Antibody variants against bacterial Partition protein C

A valine at the end of a helix, followed by two glycines, distinguished this site on bacterial Partition protein C, offering an antibody Fv both a hydrophobic side chain and an accessible backbone. All structures and binding outcomes described here were computed, not measured.

Target: MQNMTLKQLRTTHAVGGLVAAQIIGQGQSFVVTADARTGVRVVLVRNSDGQPRMFSDAETALKLLRNVGFVHVTAELSYWRPEQAEITNKRKAS

Starting antibody: VH: QVQLVQSGAEVKKPGASVKVSCKGSGYTFTGRLMHWVRQAPGQRLEWIGEIDLQDDKTKYNQKFKGRVTLTVDISASTAYMELSSLRSEDTAVYYCARIGVYDSFGNPSHIWGQGTLVTVSS VL: DVVMTQSPLSLPVTPGEPASISCRSSQSLLDFLGINFLIWYLQKPGQSPQLLIHGGSNRASGVPDRFSGSGSGTDFTLKISRVEAEDVGVYYCMQLFSDPSTFGQGTKVEIK

The predicted pose of the binder on its target:
Amino acid sequence: MQNMTLKQLRTTHAVGGLVAAQIIGQGQSFVVTADARTGVRVVLVRNSDGQPRMFSDAETALKLLRNVGFVHVTAELSYWRPEQAEITNKRKAS
Amino acid sequence: QVQLVQSGAEVKKPGASVKVSCKGSGYTFTGRLMHWVRQAPGQRLEWIGEIDLQDDKTKYNQKFKGRVTLTVDISASTAYMELSSLRSEDTAVYYCARIGVYDSFGNPSHIWGQGTLVTVSS
Amino acid sequence: DVVMTQSPLSLPVTPGEPASISCRSSQSLLDFLGINFLIWYLQKPGQSPQLLIHGGSNRASGVPDRFSGSGSGTDFTLKISRVEAEDVGVYYCMQLFSDPSTFGQGTKVEIK
């Protein structure tokens, strides 16, 4: 998996190089990925340190992808763990 | 329809400034870079610069650094290019363009304004 | 700056015949993902530029099948398999690889 900053993601999309995008749940957060026309998957990283950009909510990640130019986005939820927060809230209410 | 509509033609004297407007309609304005390009008579297209409509960050062709200012008014869905210290060689058609705009199927669709003729003559 | 060089600069064609336009860059436009940062535009008389080809070889929506793009790295070609009267205008290649973005000189296609 290759790294892309937001500027690279925008420019690569503008030239027609990205054909799909995803938000991938990882614990309480999401990361953003995209698929290059050449078959390579990329992950959105922070320009400051090159680490994957983590989104605490799906809406923010989707807004970013919509602003890049994606109108179809796949959500991968296999490792998304929202139920930990729900379990904690249920314990406090009891 | 998605459109970029530019202000009308201008005639300026050397040393003056010009400010060209570019108004977006439909979904063309938010979340994207706005590019500015010019074409002098009989010459190739020349990139002037770009502004990120999300955070107003600008990038300029070094040829124009110090003379060009790109701004945006999001509430009016309008981008502006101001070129100062005009010279006769600045006579050109000036275009705004959106690169990275997409159609209803999510494919790239680049949109250009109609162009604004700026004539610089003494 | 990346220099983009087109040839020919003038291309008179007979309707129904093929046309070929070359675009060369002073440095490779191919990125680490294998994507070419090369765009072709058509500027019809009295109009603003229109997107024809993106990524060196991918036709934009609504562009007829007679247009095709090929090449990689530094050498790119736009072909029109059968030129029609509506294809007249100036064709430009543009690179998006390096700032500032730059254009070729343009190739004027006209009916002879």
């Amino acid at each position: 998996m290759q790294n892309m900053t937001l500027k690279q993601l925008r420019t690569t999309h503008a030239v027609g190089g990205l054909v799909a995008a995803q938000i991938i749940g990882q614990g309480q957060s999401f990361v953003v990925t995209a698929d290059a026309r050449t078959g390579v998957r990329v992950v959105l990283v922070r320009n400051s340190d090159g680490q994957p950009r983590m989104f605490s909510d799906a809406e923010t990640a989707l807004k970013l992808l919509r602003n890049v130019g994606f109108v179809h986005v796949t959500a991968e939820l296999s490792y998304w763990r929202p139920e930990q927060a729900e379990i904690t809230n249920k314990r406090k209410a009891s | 329809q998605v459109q970029l509509v530019q202000s009308g033609a201008e005639v300026k004297k050397p040393g003056a400034s010009v400010k060209v407007s570019c108004k977006g309609s439909g979904y063309t304005f938010t979340g994207r870079l706005m590019h500015w390009v010019r074409q002098a008579p009989g010459q190739r297209l020349e990139w002037i610069g770009e502004i990120d409509l999300q955070d107003d960050k600008t990038k300029y062709n070094q040829k124009f650094k110090g003379r060009v200012t790109l701004t945006v008014d999001i509430s009016a869905s309008t981008a502006y290019m101001e070129l100062s210290s005009l010279r006769s060689e600045d006579t050109a058609v000036y275009y705004c363009a959106r690169i990275g705009v997409y159609d209803s199927f999510g494919n790239p669709s680049h949109i250009w304004g109609q162009g604004t003729l700026v004539t610089v003559s003494s | 700056d990346v220099v983009m060089t087109q040839s020919p600069l003038s291309l008179p064609v007979t309707p129904g015949e093929p046309a070929s336009i070359s675009c060369r860059s002073s440095q490779s436009l191919l990125d680490f993902l294998g994507i070419n940062f090369l765009i072709w535009y058509l500027q019809k008389p009295g109009q603003s530029p229109q997107l024809l080809i993106h990524g060196g070889s991918n036709r934009a929506s609504g562009v007829p099948d007679r247009f095709s793009g090929s090449g990689s790295g530094t050498d790119f070609t736009l072909k029109i398999s059968r030129v029609e009267a509506e294809d007249v205008g100036v064709y430009y290649c543009m690179q998006l690889f390096s700032d500032p973005s730059t254009f070729g000189q343009g190739t004027k296609v006209e009916i002879k």

Numbering is sequential along each chain, not by an antibody scheme. Antibody residues are marked heavy or light, and all others belong to the target. Initially, light Phe37, Ile39, His54 and Leu96 surrounded that valine, Val15, while the heavy chain reached Arg10, Ala14 and Asn67. Each design was made from, and compared with, the best so far, called the reference.

(1) Light Ile39Asn and His54Tyr altered residues that lay against Val15; the histidine also touched Gly16 and hydrogen-bonded to the Val15 backbone. Predicted affinity fell. No reliable pose emerged, though a polar amide and a larger ring plausibly suited the valine's surroundings less well.

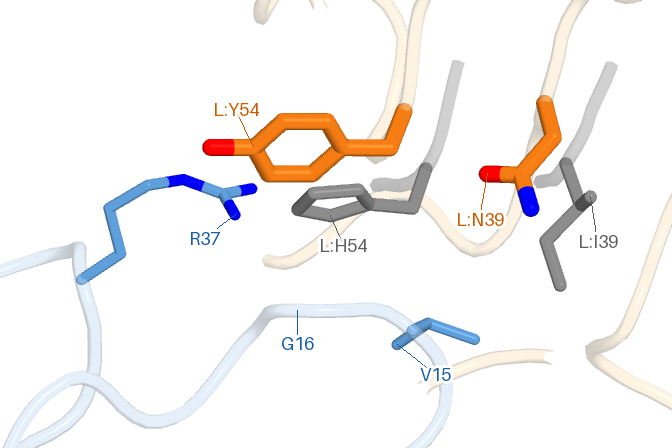
Light His54Tyr and Ile39Asn beside Val15, Gly16 and Arg37, with old side chains in gray, new ones in orange and target residues in blue. These views use one predicted model apiece and draw its polar contacts as dashes; the discussion ignores those that don't recur across predictions.

(2) Heavy Gly31Asp and light Gly55Asn replaced glycines whose backbones bonded to Arg10 and Val15, respectively. With them came light Leu33Tyr, at a leucine nestled among Gln2, Met4, Ala36, Val40 and Val42. The predicted effect was strongly negative. The antibody could not be placed confidently, and any of the larger side chains might have crowded the interface.

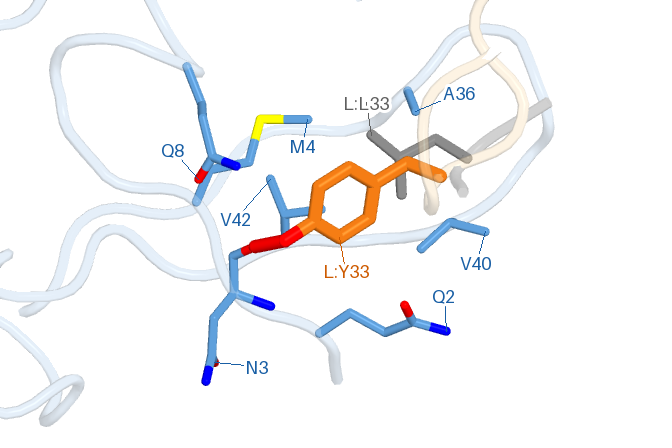
Light Leu33Tyr among Gln2, Met4, Ala36, Val40 and Val42.

(3) Heavy His110Leu replaced a histidine bonded to the Ala14 backbone, and light Phe32Gln a ring resting on Gln2. Predicted affinity rose, and this design became the reference. The leucine made no lasting contact and the glutamine only grazed Gln2, but heavy Val101 now met Val15, Gly16 and the Ala14 backbone, suggesting an indirect benefit.

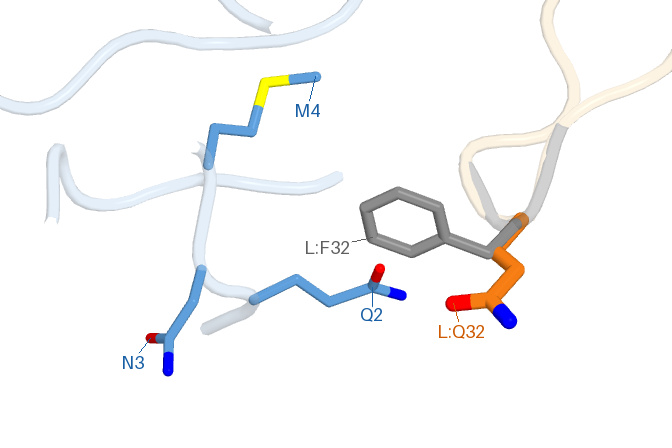
Light Phe32Gln beside Gln2, Asn3 and Met4.

(4) Heavy Gly31Ser, Asp52Ser and Gly100Tyr changed an aspartate salt-bridged to Arg10 and glycines that brushed Asn67 and Ala14. Predicted affinity fell sharply, with no dependable pose. Losing the charge pair was a likely cause, although bulk at either glycine could have contributed.

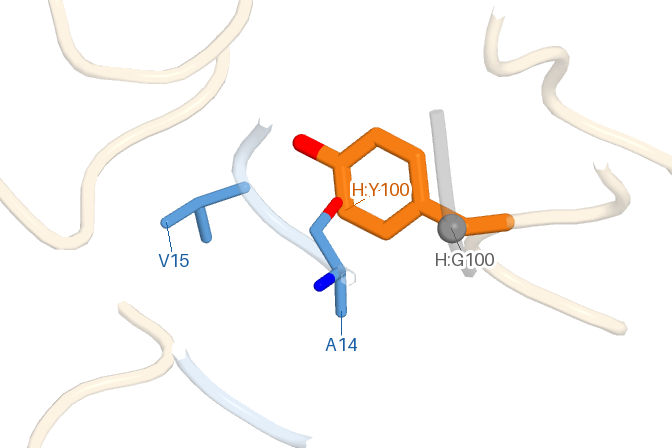
Heavy Gly100Tyr near Ala14 and Val15.

(5) Heavy Asp52Tyr, at the same partner of Arg10, was combined with heavy Tyr27Arg, at a position without steady target contact. The predicted effect was again strongly negative. The binding geometry was unresolved, but tyrosine, like serine, could not offer the arginine a negative charge.

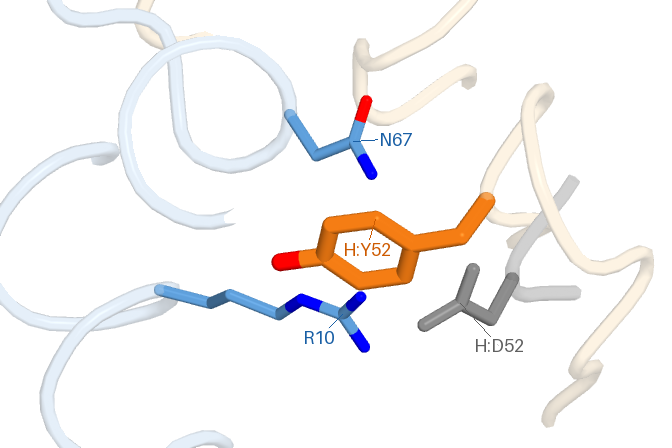
Heavy Asp52Tyr with Arg10 and Asn67.

(6) Heavy Phe105Glu replaced a ring that skimmed Arg66 and Val71, and light Asp31Glu lengthened a residue with no stable contact. Predicted affinity fell. No convincing pose was obtained, and the faint original contacts did not explain the loss.

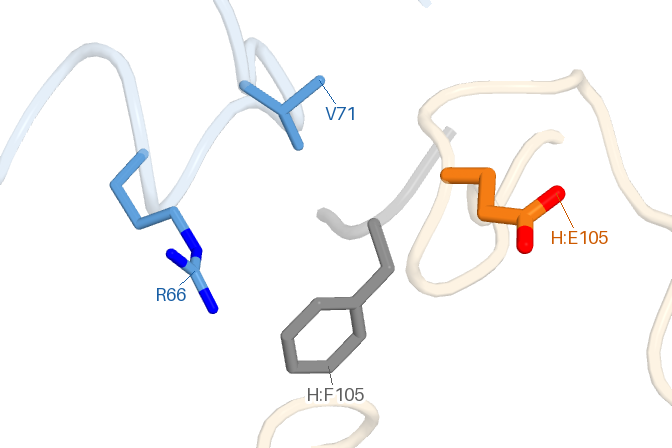
Heavy Phe105Glu, overlaid on the reference pose, beside Arg66 and Val71.

(7) Heavy Gln54Phe and Tyr102Thr changed residues in marginal contact with Asn67 and His13, respectively. The predicted effect was positive, and both mutations passed into the reference. The threonine hydrogen-bonded to the Gly69 backbone, the phenylalanine found no steady partner, and heavy Val101 lost its recently gained contacts. The new bond may have helped, but neither mutation was tested alone.

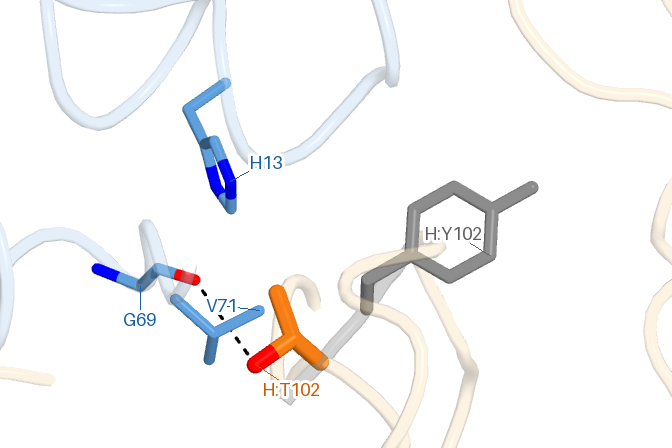
Heavy Tyr102Thr near His13, Gly69 and Val71.

(8) Heavy Thr102Tyr and Leu110His restored two starting residues, replacing the threonine bonded to Gly69 and a leucine without regular contact. Predicted affinity fell. The tyrosine lay against His13 and Gly69 and the histidine regained its bond to Ala14, so the contacts offered no clear reason.

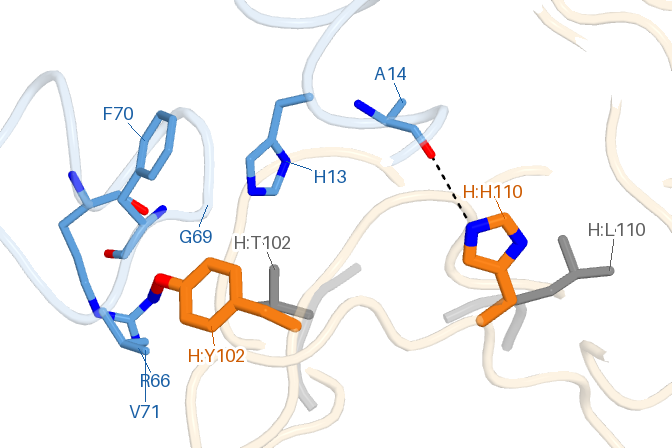
Heavy Thr102Tyr and Leu110His with His13, Ala14, Arg66 and Gly69 to Val71.

(9) Light Gln32Arg altered a residue at the fringe of Gln2 and Gln8, and light Leu96Phe one packed against Ala14 and Val15. The predicted effect was negative. The arginine scarcely reached Gln2, and the phenylalanine kept only Val15, while heavy Ile99 met Ala14. A flat ring perhaps fitted there less well than a branched leucine.

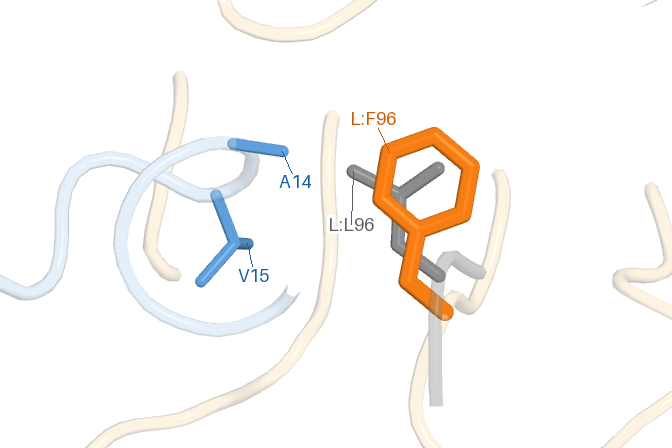
Light Leu96Phe beside Ala14 and Val15.

(10) Heavy Ile99Phe, at a residue then without steady contact, accompanied light Phe37Leu and His54Tyr. The light-chain phenylalanine had covered Thr11, Thr12 and Val15, and the histidine had touched Gly16 and bonded to the Val15 backbone. Predicted affinity fell steeply. Heavy Phe99 remained unengaged, the leucine missed Thr12, and the tyrosine met Val15 and Gly16 without the hydrogen bond. These losses probably outweighed new bonds from light Asp31 to Thr12 and light Gln32 to Asn3.

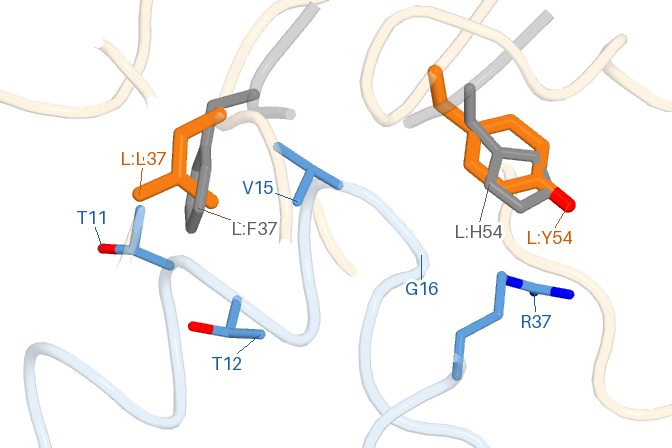
Light Phe37Leu and His54Tyr with Thr11, Thr12, Val15, Gly16 and Arg37.

(11) Heavy Ser109Ile changed a residue with no persistent target contact, while light Ile35Val shortened one resting on Gly17. The predicted effect was large and negative. The isoleucine gained no partner, and the valine kept Gly17 and added Thr12, leaving so large a loss unexplained.

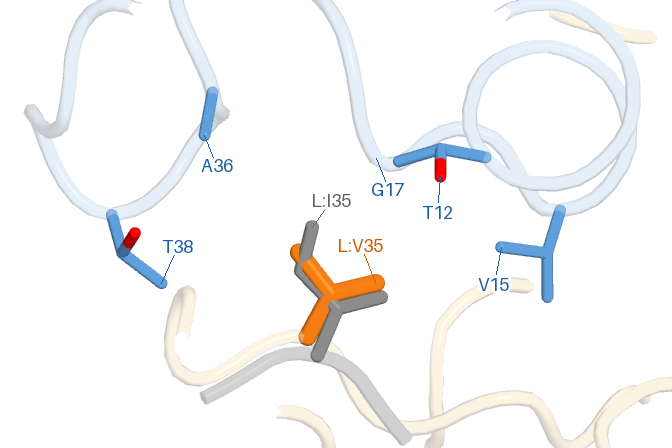
Light Ile35Val among Thr12, Val15, Gly17, Ala36 and Thr38.

(12) Heavy Thr30Ile and Gly100Asn replaced a threonine that grazed Asn67 and a glycine that grazed His13 and Ala14. Predicted affinity fell, although the isoleucine backbone bonded to Asn67 and the asparagine packed against Ala14. One possibility, consistent with design 4, was that the loop needed the flexibility of heavy Gly100.

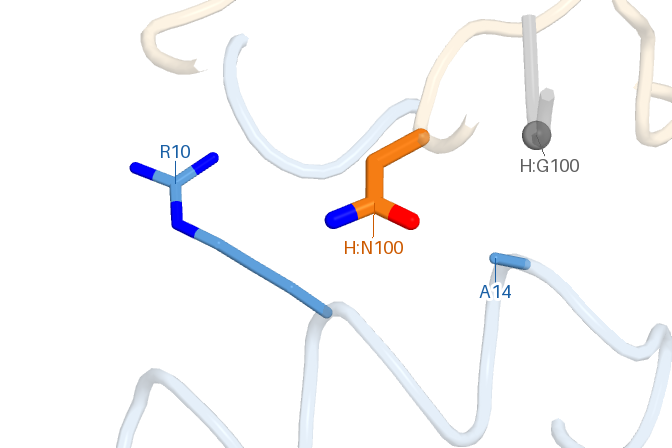
Heavy Gly100Asn near Arg10 and Ala14.

(13) Light Ile35Lys and His54Tyr changed the residues that met Gly17 and Gly16, the histidine also bonding to the Val15 backbone. A large fall in predicted affinity followed, and the pose was uncertain. A charge pressed against glycine may have been costly, as may losing the histidine's bond.

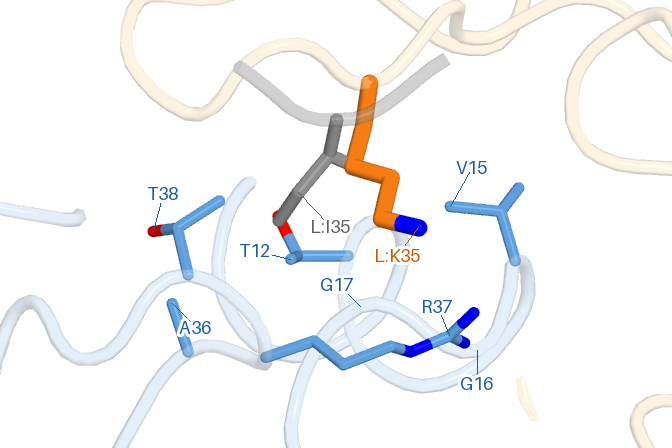
Light Ile35Lys with Thr12, Val15 to Gly17 and Ala36 to Thr38.

(14) Light Ile35Thr and Leu96Trp replaced the isoleucine on Gly17 and the leucine on Ala14 and Val15. The predicted effect was strongly negative. The threonine only brushed Thr12, Val15 and Gly17, and the tryptophan kept Val15 but not Ala14. Both positions seemed better served by their original aliphatic side chains.

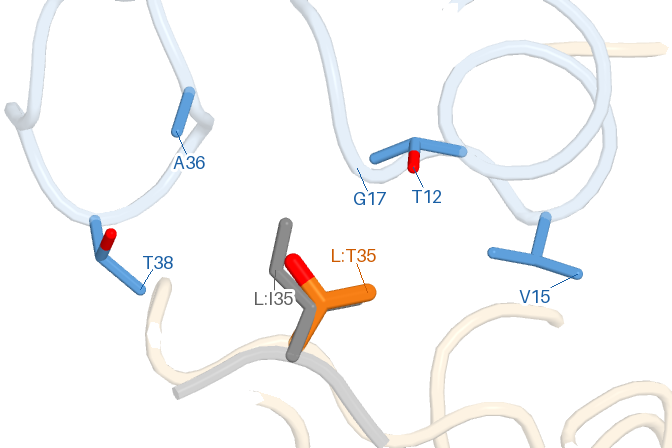
Light Ile35Thr among Thr12, Val15, Gly17, Ala36 and Thr38.

(15) Light Ile35Val trimmed the side chain on Gly17, and light Phe37Tyr added a hydroxyl to the ring over Thr11, Thr12 and Val15. Predicted affinity fell greatly. No trustworthy pose resulted, but such sensitivity to conservative mutations suggested a close fit.

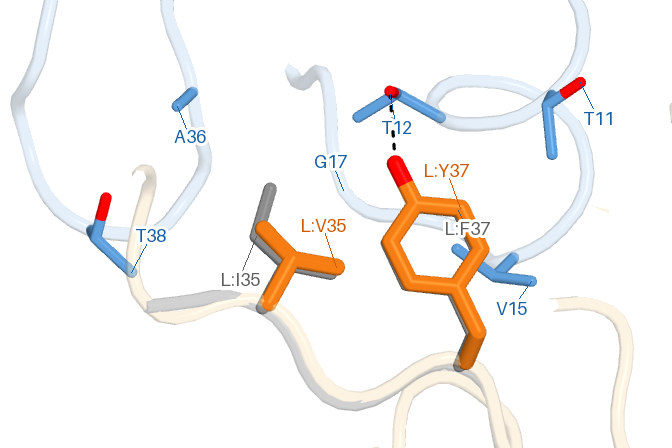
Light Phe37Tyr and Ile35Val with Thr11, Thr12, Val15 and Gly17.

(16) Heavy Arg32Ser, Thr102Tyr and Leu110His replaced an arginine loosely touching Asn67, Val68 and Gly69, the threonine bonded to Gly69, and the unengaged leucine. Predicted affinity rose sharply, making this the reference. The serine hydrogen-bonded to Arg10 and the Asn67 backbone, the tyrosine bonded to and packed against His13, and the histidine grazed Ala14. Heavy Thr30 also engaged Gly69 and Phe70. Because design 8 differed only in keeping the arginine, the serine accounted for the gain in this background, probably by removing bulk and positive charge near Arg10 and Arg66.

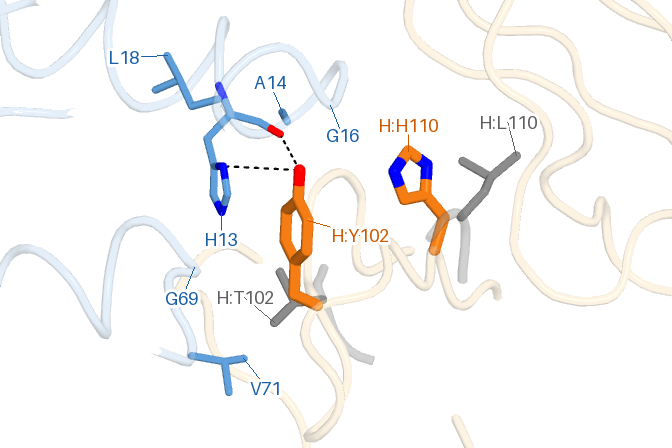
Heavy Thr102Tyr and Leu110His with His13, Ala14, Gly16, Leu18, Gly69 and Val71.

(17) Heavy Asp52Asn and Tyr102Thr changed the residues paired with Arg10 and His13, respectively. The predicted effect was negative. The asparagine only skimmed Arg10 and Asn67, the threonine bonded to the Gly69 backbone, and heavy Thr30 released Gly69 and Phe70. As asparagine kept the shape of aspartate, the missing charge was a likely contributor.

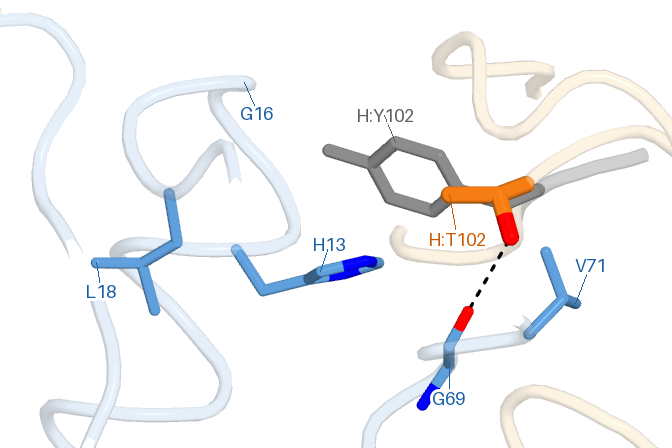
Heavy Tyr102Thr near His13, Gly16, Leu18, Gly69 and Val71.

Design 16 was the best overall, with a confidently modelled interface and a predicted affinity far above that of the start. It differed from the start by heavy Arg32Ser, heavy Gln54Phe and light Phe32Gln.

Final antibody: VH: QVQLVQSGAEVKKPGASVKVSCKGSGYTFTGSLMHWVRQAPGQRLEWIGEIDLFDDKTKYNQKFKGRVTLTVDISASTAYMELSSLRSEDTAVYYCARIGVYDSFGNPSHIWGQGTLVTVSS VL: DVVMTQSPLSLPVTPGEPASISCRSSQSLLDQLGINFLIWYLQKPGQSPQLLIHGGSNRASGVPDRFSGSGSGTDFTLKISRVEAEDVGVYYCMQLFSDPSTFGQGTKVEIK

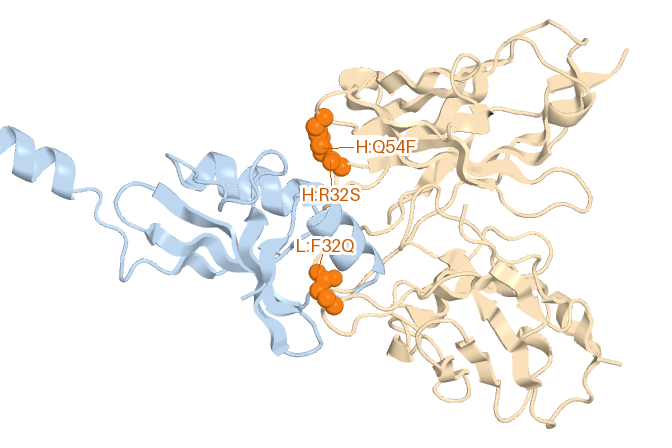
The final complex, with the target in pale blue, the antibody in pale orange and side chains differing from the start as orange spheres.

In the light chain, the predictions favored a close hydrophobic fit: light Phe37, Ile39 and Leu96 around Val15, light Ile35 on Gly17, and light Leu33 against Met4, Val40 and Val42. Light His54 and Gly55 supplied hydrogen bonds to the Val15 backbone. Every design that enlarged, shortened or added polarity to these residues fared worse, although each carried more than one mutation.

In the heavy chain, the predictions favored polar partners for a basic surface: a negative charge at heavy Asp52 for Arg10, mirrored by light Asp99 for Lys7, and a small hydrogen-bonding residue, heavy Ser32, for Arg10 and Asn67. Alongside that serine, heavy Thr30 held Gly69 and the aromatic heavy Tyr102 held His13. The computed results argued against neutralizing heavy Asp52, more tentatively against enlarging heavy Gly100, and most directly against a long, positively charged side chain at heavy position 32.